# Mutating an antibody Fv against an Acinetobacter Sel1 repeat protein

The target is a Sel1 repeat family protein from Acinetobacter, possibly a single domain of it.

Target sequence: MDKQRVFFCGNYLIEKREKSQIKKNAKAGDVKSMLDLARYYYANKKIKKTIKYADLAALRQGSYTQYEVGIFYFQLEIHYKAVFWLTIAAKNGDLDAIEDIKSIYNINLNFSNNFKDAA

Its site is mostly helical, mixing hydrophobic and charged side chains, and includes a loop near the N-terminus. The binder is an antibody Fv, numbered sequentially along each chain.

Starting sequences: VH: QVQLQQSGAELARPGASVKLSCKASGYTFTDYPMQWLKQRPGQGLEWIGAIDVDDGSTKFTQKFKDKATLTADKSSTTAYMQLSSLASEDSAVYYCARPSRFWLNYRYWGQGTTLTVSS VL: QAVVTQESALTTSPGETVTLTCRSSTGAITTSNYANWVQEKPDHLFTGLIGGTSRRSPGVPARFSGSLIGDKAALIITGAQTEDEAIYFCALLYNNVWVFGGGTKLTVL

The predicted pose of the binder on its target:
Amino acid sequence: MDKQRVFFCGNYLIEKREKSQIKKNAKAGDVKSMLDLARYYYANKKIKKTIKYADLAALRQGSYTQYEVGIFYFQLEIHYKAVFWLTIAAKNGDLDAIEDIKSIYNINLNFSNNFKDAA
Amino acid sequence: QVQLQQSGAELARPGASVKLSCKASGYTFTDYPMQWLKQRPGQGLEWIGAIDVDDGSTKFTQKFKDKATLTADKSSTTAYMQLSSLASEDSAVYYCARPSRFWLNYRYWGQGTTLTVSS
Amino acid sequence: QAVVTQESALTTSPGETVTLTCRSSTGAITTSNYANWVQEKPDHLFTGLIGGTSRRSPGVPARFSGSLIGDKAALIITGAQTEDEAIYFCALLYNNVWVFGGGTKLTVL
């Protein structure tokens, strides 16, 4: 019988007893679980694992996840990773990524609109 | 770009129920909980509750536990809030909002739905 | 339930530094409260300025900063501008429930 999941994404809601199941879900490709693990490991001062799961999430899902991971790295002041993921998100059509990479890093990205509709 | 589009203004009588909607776009709907807030005229914001749109679990401020019901439809990426047993104090503007994943910035807001309860 | 308390109103002048504070009835505010600052301008225009105590949203001017000062959370506006005239809400997370303060009306003259 399914336990009702504790409602909240993020490090303050992943209890130690939940970590094993969240890791299994991440190994099965669940991006939400990857993002939750990244936050969990950051709160536990495990920066290498934080980066591992944040990068994994951005690799596995579309432009909005790439954008949020890019902003996460910006807020952590890991600027080379922020620029990397914001550039990827922008190339994949995320308009907030285009705007933010310009406003934060003064980088102008001019793309053909034919990539916007890849689906 | 994340957009939260709320349903139009509602006029209701005391004792009735109303169902408000919040259509989300620009991100993976099931990866982020949706939150609901209330603002009466000339007053501050009150947090009503949130729904994990993936599994349907909810959390409420105690005041709203018996007033509000939160649901979501994954196929239409729409969250709903039903308000029951309406009274004059339920007249307010109601917002959906979706905080960011990592630091819970209240970054994304719907435009608000005005509910007027009058006899 | 916890009560979040803010100054009801503050007045400042362009170029001045102003500090808005946020206090929790349950004790000292910590990073576990994920303190948020939200700006409301006319016609219900909400802008999330700060989350997680000190993390500025993209596009928010650098003059806005957040921190913990003593037992309180603080929003500091360094070099206030006339467009900063607004209502500022603090929100604190308690055990998966958000509690908003009453808001501070900032006047810039």
């Amino acid at each position: 019988m399914d336990k009702q999941r504790v409602f909240f994404c993020g490090n303050y809601l992943i209890e130690k007893r939940e970590k094993s199941q969240i890791k299994k879900n991440a190994k099965a490709g669940d991006v939400k679980s990857m993002l939750d693990l990244a936050r969990y490991y950051y709160a536990n001062k495990k920066i290498k694992k934080t980066i591992k799961y944040a990068d994994l999430a951005a690799l596995r899902q579309g432009s909005y996840t790439q954008y949020e991971v890019g902003i996460f790295y910006f807020q952590l002041e890991i600027h080379y990773k922020a620029v990397f993921w914001l550039t990827i998100a922008a190339k994949n059509g995320d308009l907030d990524a285009i705007e933010d990479i310009k406003s934060i890093y003064n980088i102008n990205l001019n793309f053909s609109n034919n990539f916007k509709d890849a689906a | 770009q994340v957009q939260l589009q709320q349903s139009g203004a509602e006029l209701a009588r005391p004792g009735a129920s109303v169902k408000l909607s919040c259509k989300a776009s620009g991100y993976t709907f099931t990866d982020y909980p949706m939150q609901w807030l209330k603002q009466r005229p000339g007053q501050g914001l009150e947090w009503i509750g949130a729904i994990d749109v993936d599994d349907g679990s909810t959390k409420f401020t105690q005041k709203f536990k018996d007033k509000a019901t939160l649901t979501a439809d994954k196929s239409s990426t729409t969250a709903y809030m039903q308000l029951s047993s309406l009274a004059s104090e339920d007249s307010a503007v109601y917002y959906c909002a979706r905080p960011s994943r990592f630091w819970l910035n209240y970054r994304y807001w719907g435009q608000g739905t005005t509910l007027t309860v009058s006899s | 339930q916890a009560v979040v308390t803010q100054e009801s109103a503050l007045t400042t002048s362009p170029g001045e530094t102003v500090t808005l504070t946020c206090r929790s009835s349950t004790g000292a505010i910590t990073t576990s409260n994920y303190a948020n600052w939200v700006q409301e301008k006319p016609d219900h225009l909400f802008t999330g300025l700060i989350g997680g105590t000190s993390r500025r949203s993209p596009g928010v001017p650098a003059r806005f900063s957040g921190s913990l000062i003593g037992d309180k959370a603080a929003l500091i506006i360094t070099g206030a501008q006339t467009e900063d005239e607004a209502i500022y809400f603090c929100a604190l997370l308690y055990n998966n429930v958000w509690v908003f303060g009453g808001g501070t009306k900032l006047t810039v003259l």

Initially, CDR-H3 reaches target Leu35, Tyr42 and Phe72, CDR-H1 lies against target Tyr64, and CDR-L2 meets target Ile71 and Gln75. All structures and binding changes here are computational predictions, not observations. Each step is compared with the baseline, the best design so far.

## Step 1: heavy-chain R107Y

When R107Y is introduced into the starting design, predicted binding declines sharply. Arg107 in CDR-H3 hydrogen-bonds to target Tyr67 and forms a salt bridge with target Asp100. The tyrosine ring may fit poorly, but the variant cannot be placed reliably, so the cause is uncertain. Arg107 stays.

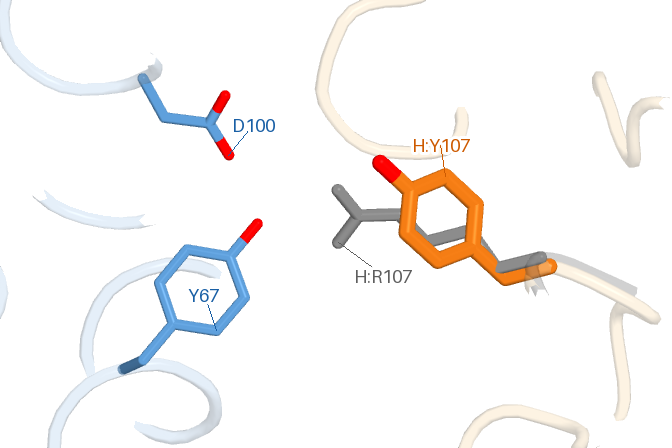
Heavy-chain R107Y overlaid on the baseline pose, with the old side chain gray, the new one orange, and target Tyr67 and Asp100 blue. Throughout, dashed lines are the polar contacts of just the one model drawn; only those that persist from model to model count as bonds in the text.

## Step 2: heavy-chain G26L

Binding is modelled for G26L, and the result is a loss relative to the baseline. Glycine and leucine alike only graze target Tyr64, so contacts do not explain it. CDR-H1 may need the backbone freedom of glycine, which is retained.

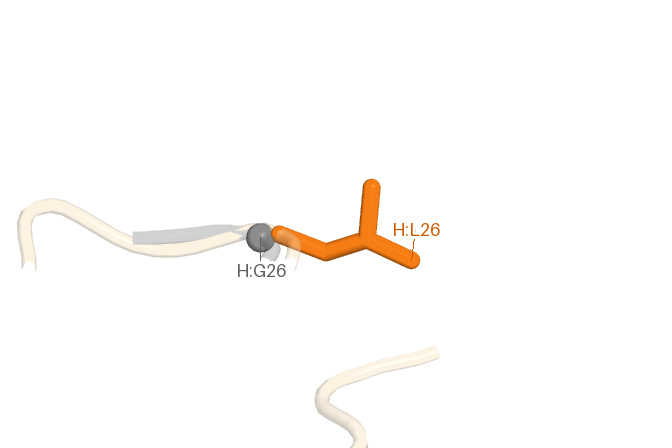
Heavy-chain G26L, with no target residue near enough to draw.

## Step 3: heavy-chain R101W

Carrying R101W, the modelled complex appears more stable than the baseline. Arg101 in CDR-H3 touches target Leu35 and pairs with Asp36. Tryptophan gives up that salt bridge but packs against target Leu35, Ala38, Glu68, Val69 and Phe72, with a backbone hydrogen bond to Glu68. Covering this largely hydrophobic patch probably outweighs the losses, which include heavy-chain Tyr32's contacts with target Glu68. R101W is carried forward.

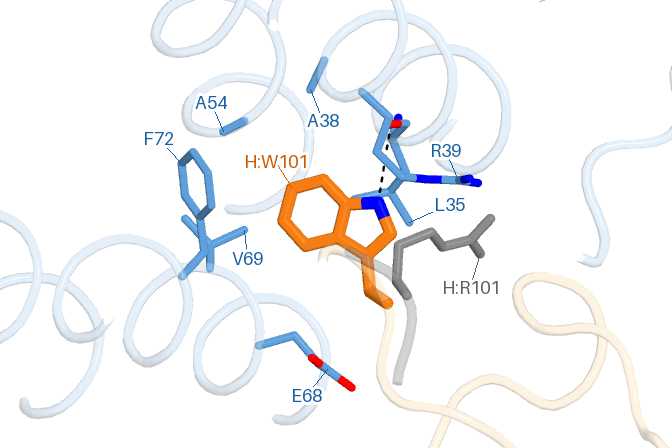
Heavy-chain R101W among target Leu35, Ala38, Glu68, Val69 and Phe72.

## Step 4: light-chain R55K

With R55K in place, the target is predicted to be engaged about as well as by the baseline. Lysine in CDR-L2 preserves arginine's packing against target Gln75 but loses the hydrogen bond to its backbone, suggesting that this bond adds little. The baseline is unchanged.

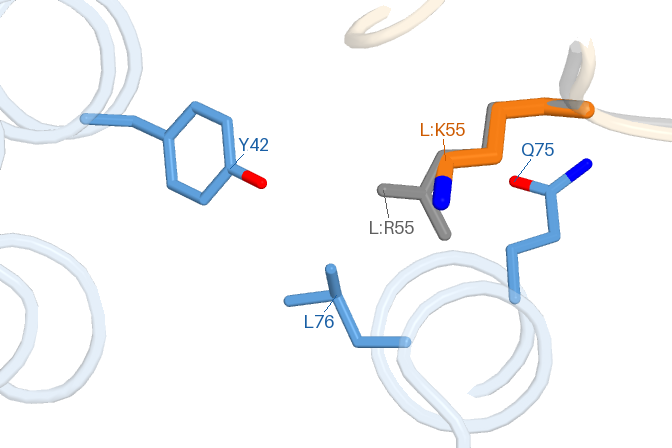
Light-chain R55K beside target Tyr42, Gln75 and Leu76.

## Step 5: light-chain P58E and L93F

In the P58E/L93F variant, predicted recognition of the target is poorer. Pro58 in CDR-L2 rests on target Ile71, whereas glutamate hydrogen-bonds to target Tyr67. In CDR-L3, L93F moves its packing from target Cys9 and Gly10 to Val6 and Cys9. The pose shifts, and heavy-chain Arg107 loses target Tyr67. Either mutation could be responsible, and neither is kept.

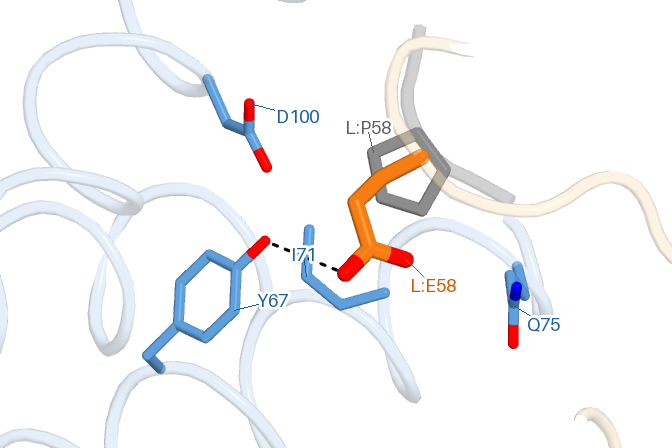
Light-chain P58E with target Tyr67, Ile71, Gln75 and Asp100.

## Step 6: heavy-chain F102R

When F102R enters the baseline, computed binding declines steeply. Phe102 in CDR-H3 lies against target Arg39, Tyr42, Thr50 and Phe72. No dependable pose emerges for the variant, but a positive charge plausibly suits this aromatic surface poorly, especially beside target Arg39. Phe102 stays.

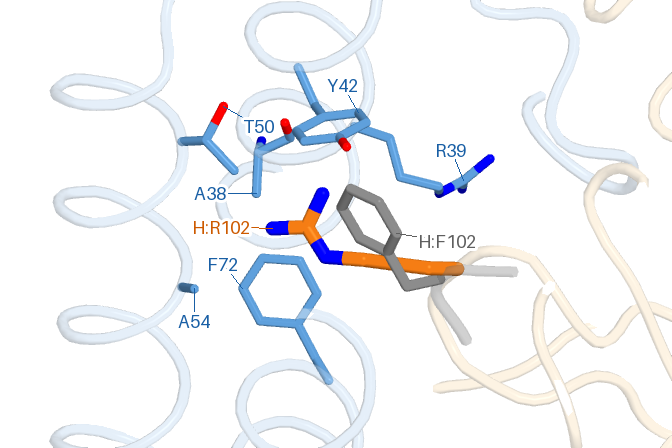
Heavy-chain F102R overlaid on the baseline pose, near target Arg39, Tyr42, Thr50 and Phe72.

## Step 7: heavy-chain S100L

Modelling binding for S100L gives a gain over the baseline. Serine in CDR-H3 only brushes target Glu68, and leucine's contacts with target Glu68, Ile71 and Gln75 are also faint. The benefit may be indirect: heavy-chain Tyr32 regains packing against target Glu68, and heavy-chain Asn105 gains a hydrogen bond to target Gln75. S100L joins the baseline.

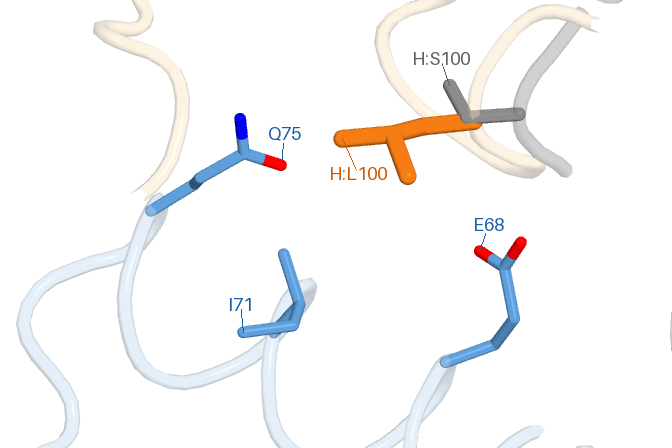
Heavy-chain S100L near target Glu68, Ile71 and Gln75.

## Step 8: heavy-chain D31F and W103F

Carrying D31F and W103F, the complex is predicted to be more stable than the baseline. In CDR-H1, Asp31's hydrogen bond to target Gln61 gives way to phenylalanine packing across target Val31, Lys32, Leu35 and Gln61. In CDR-H3, Phe103 keeps tryptophan's contacts with target Tyr42, Gln75 and Leu76 and adds Phe72, which heavy-chain Trp101 releases. Broader nonpolar contact probably helps, though the credit cannot be divided. Both mutations are kept.

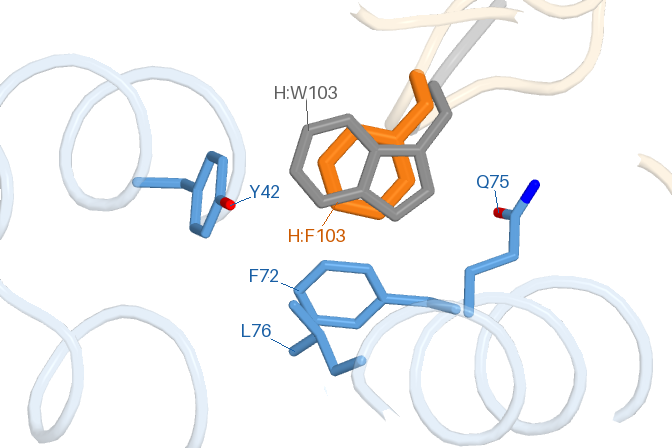
Heavy-chain W103F with target Tyr42, Phe72, Gln75 and Leu76.

## Step 9: heavy-chain Q35Y and light-chain N95E

With Q35Y and N95E in place, modelled engagement is worse than the baseline's. Before and after, heavy-chain position 35 only skims the target loop around Cys9, and light-chain position 95 has no lasting contact. The cost may lie elsewhere, as heavy-chain Phe31 and Tyr32 lose target Gln61 and Leu35, respectively. Both mutations are dropped.

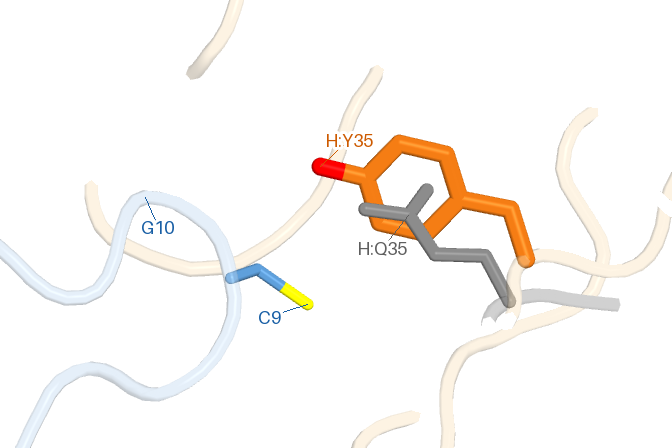
Heavy-chain Q35Y near target Cys9 and Gly10.

## Step 10: light-chain S57I and N96L

In the S57I/N96L variant, computed recognition is far poorer. Asn96 in CDR-L3 packs against target Phe7 and hydrogen-bonds to its backbone, while leucine merely grazes target Asn11. S57I removes faint contacts with target Phe74 and Gln75. Heavy-chain Asp52 also loses its salt bridge to target Lys32. The lost polar contacts may contribute, but neither mutation is tested alone. Both are discarded.

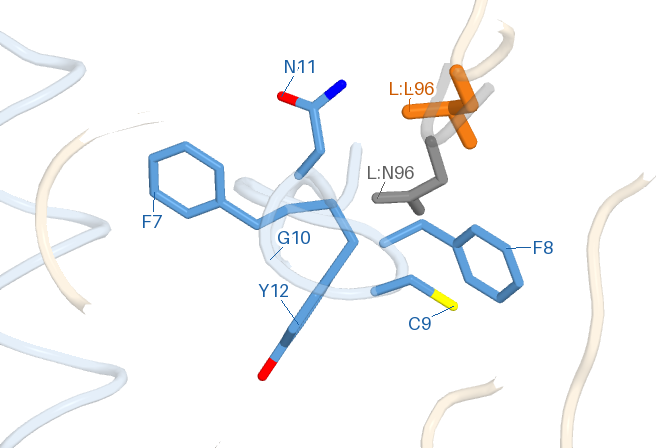
Light-chain N96L beside target residues Phe7 through Tyr12.

## Step 11: light-chain P58F

When P58F is introduced, predicted binding declines. The ring lies against target Asp100, Ser103 and Ile104 instead of Ile71. Glutamate also gives up target Ile71 in step 5, so proline's compact fit there, or its rigid backbone, may matter. Pro58 stays.

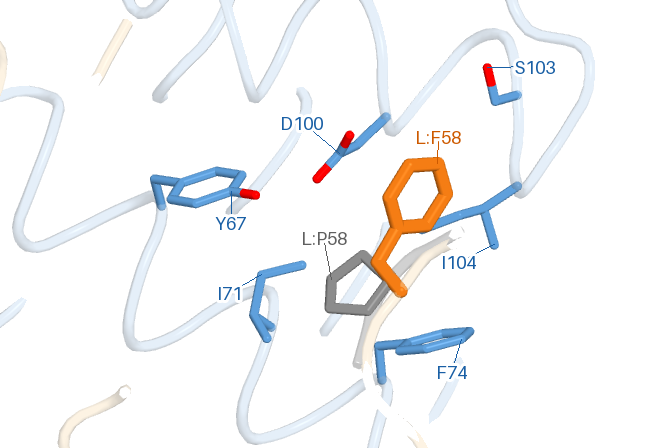
Light-chain P58F with target Ile71, Asp100, Ser103 and Ile104.

## Step 12: heavy-chain G26Q and Y32E

Binding is computed for G26Q with Y32E, and the result is a loss against the baseline. Tyr32 packs against target Leu35, Tyr64 and Glu68, whereas neither new side chain holds a contact. The pose shifts, and heavy-chain Phe31 leaves target Val31 and Lys32. Replacing a ring with an acid near target Glu68 is a plausible cause, though losing Gly26 may also hurt, as in step 2. Neither mutation is kept.

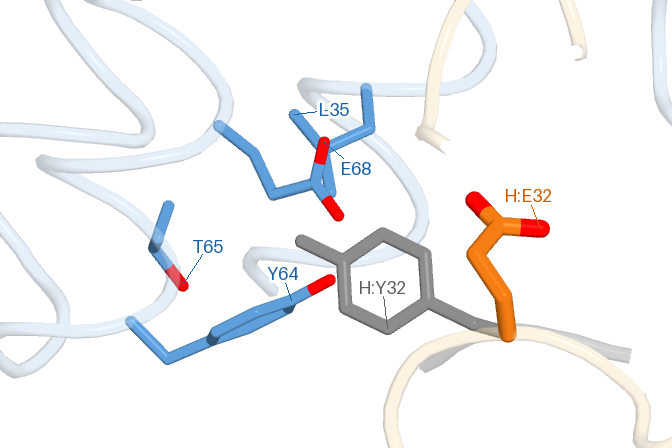
Heavy-chain Y32E with target Leu35, Tyr64, Thr65 and Glu68.

## Step 13: heavy-chain T28S

Carrying T28S, the modelled complex appears about as stable as the baseline. Thr28 in CDR-H1 now only skirts target Gln61, Tyr64 and Thr65, and serine just reaches target Gln61. The methyl group seems dispensable, but the baseline keeps threonine.

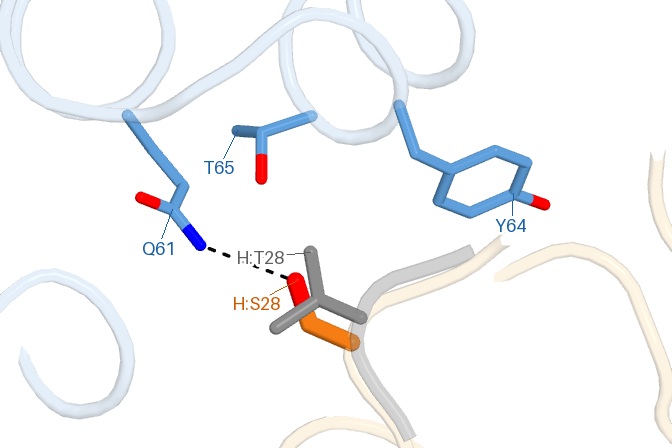
Heavy-chain T28S near target Gln61, Tyr64 and Thr65.

## Step 14: heavy-chain K59Y and light-chain P58E

With K59Y and P58E in place, predicted engagement is far worse than the baseline's. In CDR-H2, K59Y trades target Phe7 for Phe8. Light-chain Glu58 again lacks the Ile71 contact, this time sitting close to target Asp100. Charge repulsion may add to the cost of losing proline, though K59Y's share is unknown. Both are dropped.

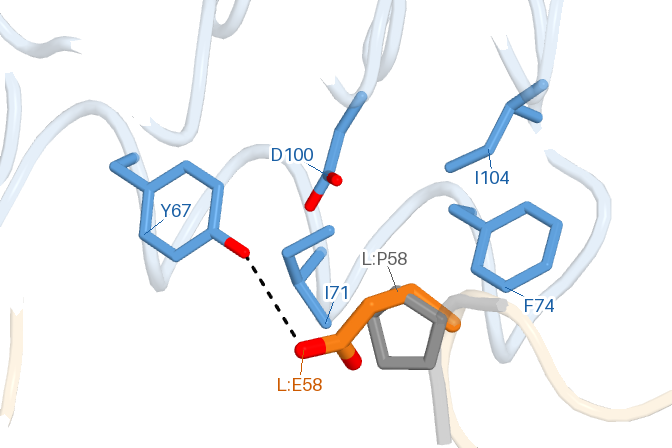
Light-chain P58E with target Tyr67, Ile71 and Asp100.

## Step 15: heavy-chain R107H and light-chain R56S

In the R107H/R56S variant, predicted recognition is intact. Light-chain position 56 bonds to target Gln75 through its own backbone, which serine preserves. Heavy-chain His107 loses arginine's links to target Tyr67 and Asp100, while heavy-chain Tyr108 gains a hydrogen bond to target Tyr64. The salt bridge thus seems dispensable here, and step 1 may reflect a problem specific to tyrosine or to that earlier design. The baseline is unchanged.

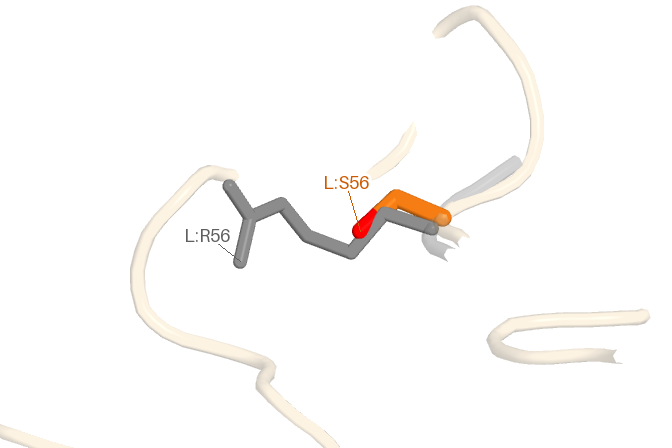
Light-chain R56S, with no target residue within drawing range.

## Step 16: heavy-chain S57D

When S57D is introduced, computed binding holds steady. Ser57 in CDR-H2 has no persistent contact in this baseline, and aspartate only brushes target Phe8. The position is probably peripheral enough to tolerate a charge. The mutation is not adopted.

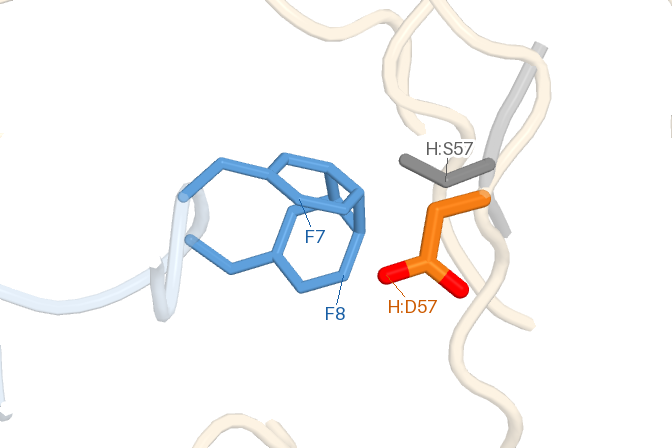
Heavy-chain S57D near target Phe7 and Phe8.

## Step 17: heavy-chain F31R

Modelling binding for F31R gives a loss relative to the baseline. Of phenylalanine's contacts with target Val31, Lys32, Leu35 and Gln61, arginine keeps only Val31. Heavy-chain Tyr32 and Trp101 also lose interactions with target Leu35. A neutral ring likely suits this patch better than a positive charge beside target Lys32. Phe31 stays.

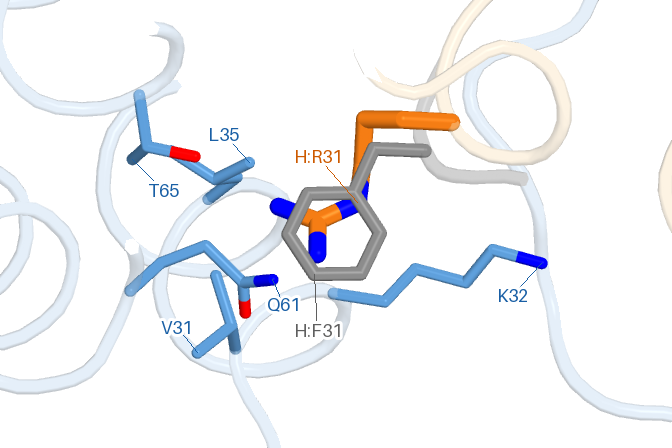
Heavy-chain F31R with target Val31, Lys32, Leu35 and Gln61.

## Final design: heavy-chain D31F, S100L, R101W and W103F

The best design is the baseline from step 8, predicted to bind far better than the start, with a confidently modelled interface.

Final sequences: VH: QVQLQQSGAELARPGASVKLSCKASGYTFTFYPMQWLKQRPGQGLEWIGAIDVDDGSTKFTQKFKDKATLTADKSSTTAYMQLSSLASEDSAVYYCARPLWFFLNYRYWGQGTTLTVSS VL: QAVVTQESALTTSPGETVTLTCRSSTGAITTSNYANWVQEKPDHLFTGLIGGTSRRSPGVPARFSGSLIGDKAALIITGAQTEDEAIYFCALLYNNVWVFGGGTKLTVL

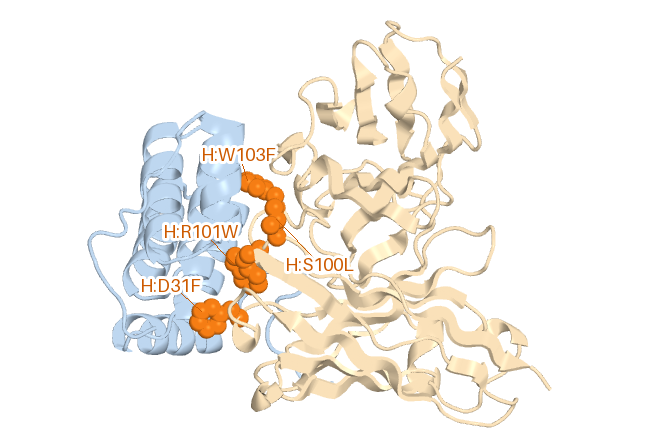
The final complex, with the target pale blue, the binder pale orange and the mutated side chains as orange spheres.

## What this target wants from a binder

The predictions favor an aromatic heavy-chain surface against the target's helices. Phe31, Tyr32 and Trp101 gather around target Leu35, while heavy-chain Phe102 and Phe103 cover target Phe72 and its neighbors. Leucine is preferred to serine at heavy-chain position 100, perhaps as indirect support.

Polar contacts surround this core. Heavy-chain Asp52 and Asp54 pair with target Lys32, and heavy-chain Arg98 with target Glu68, though no step mutates them. In the light chain, the models favor keeping Pro58 against target Ile71 and, less certainly, Asn96 at target Phe7.

The predictions argue against arginine at heavy-chain positions 31 and 102, tyrosine at 107, and replacing heavy-chain Gly26. Paired mutations also caution against acids near target Glu68 or Asp100. The changes tried at heavy-chain positions 28 and 57 and light-chain positions 55 and 56 appear tolerated, but bring no predicted gain.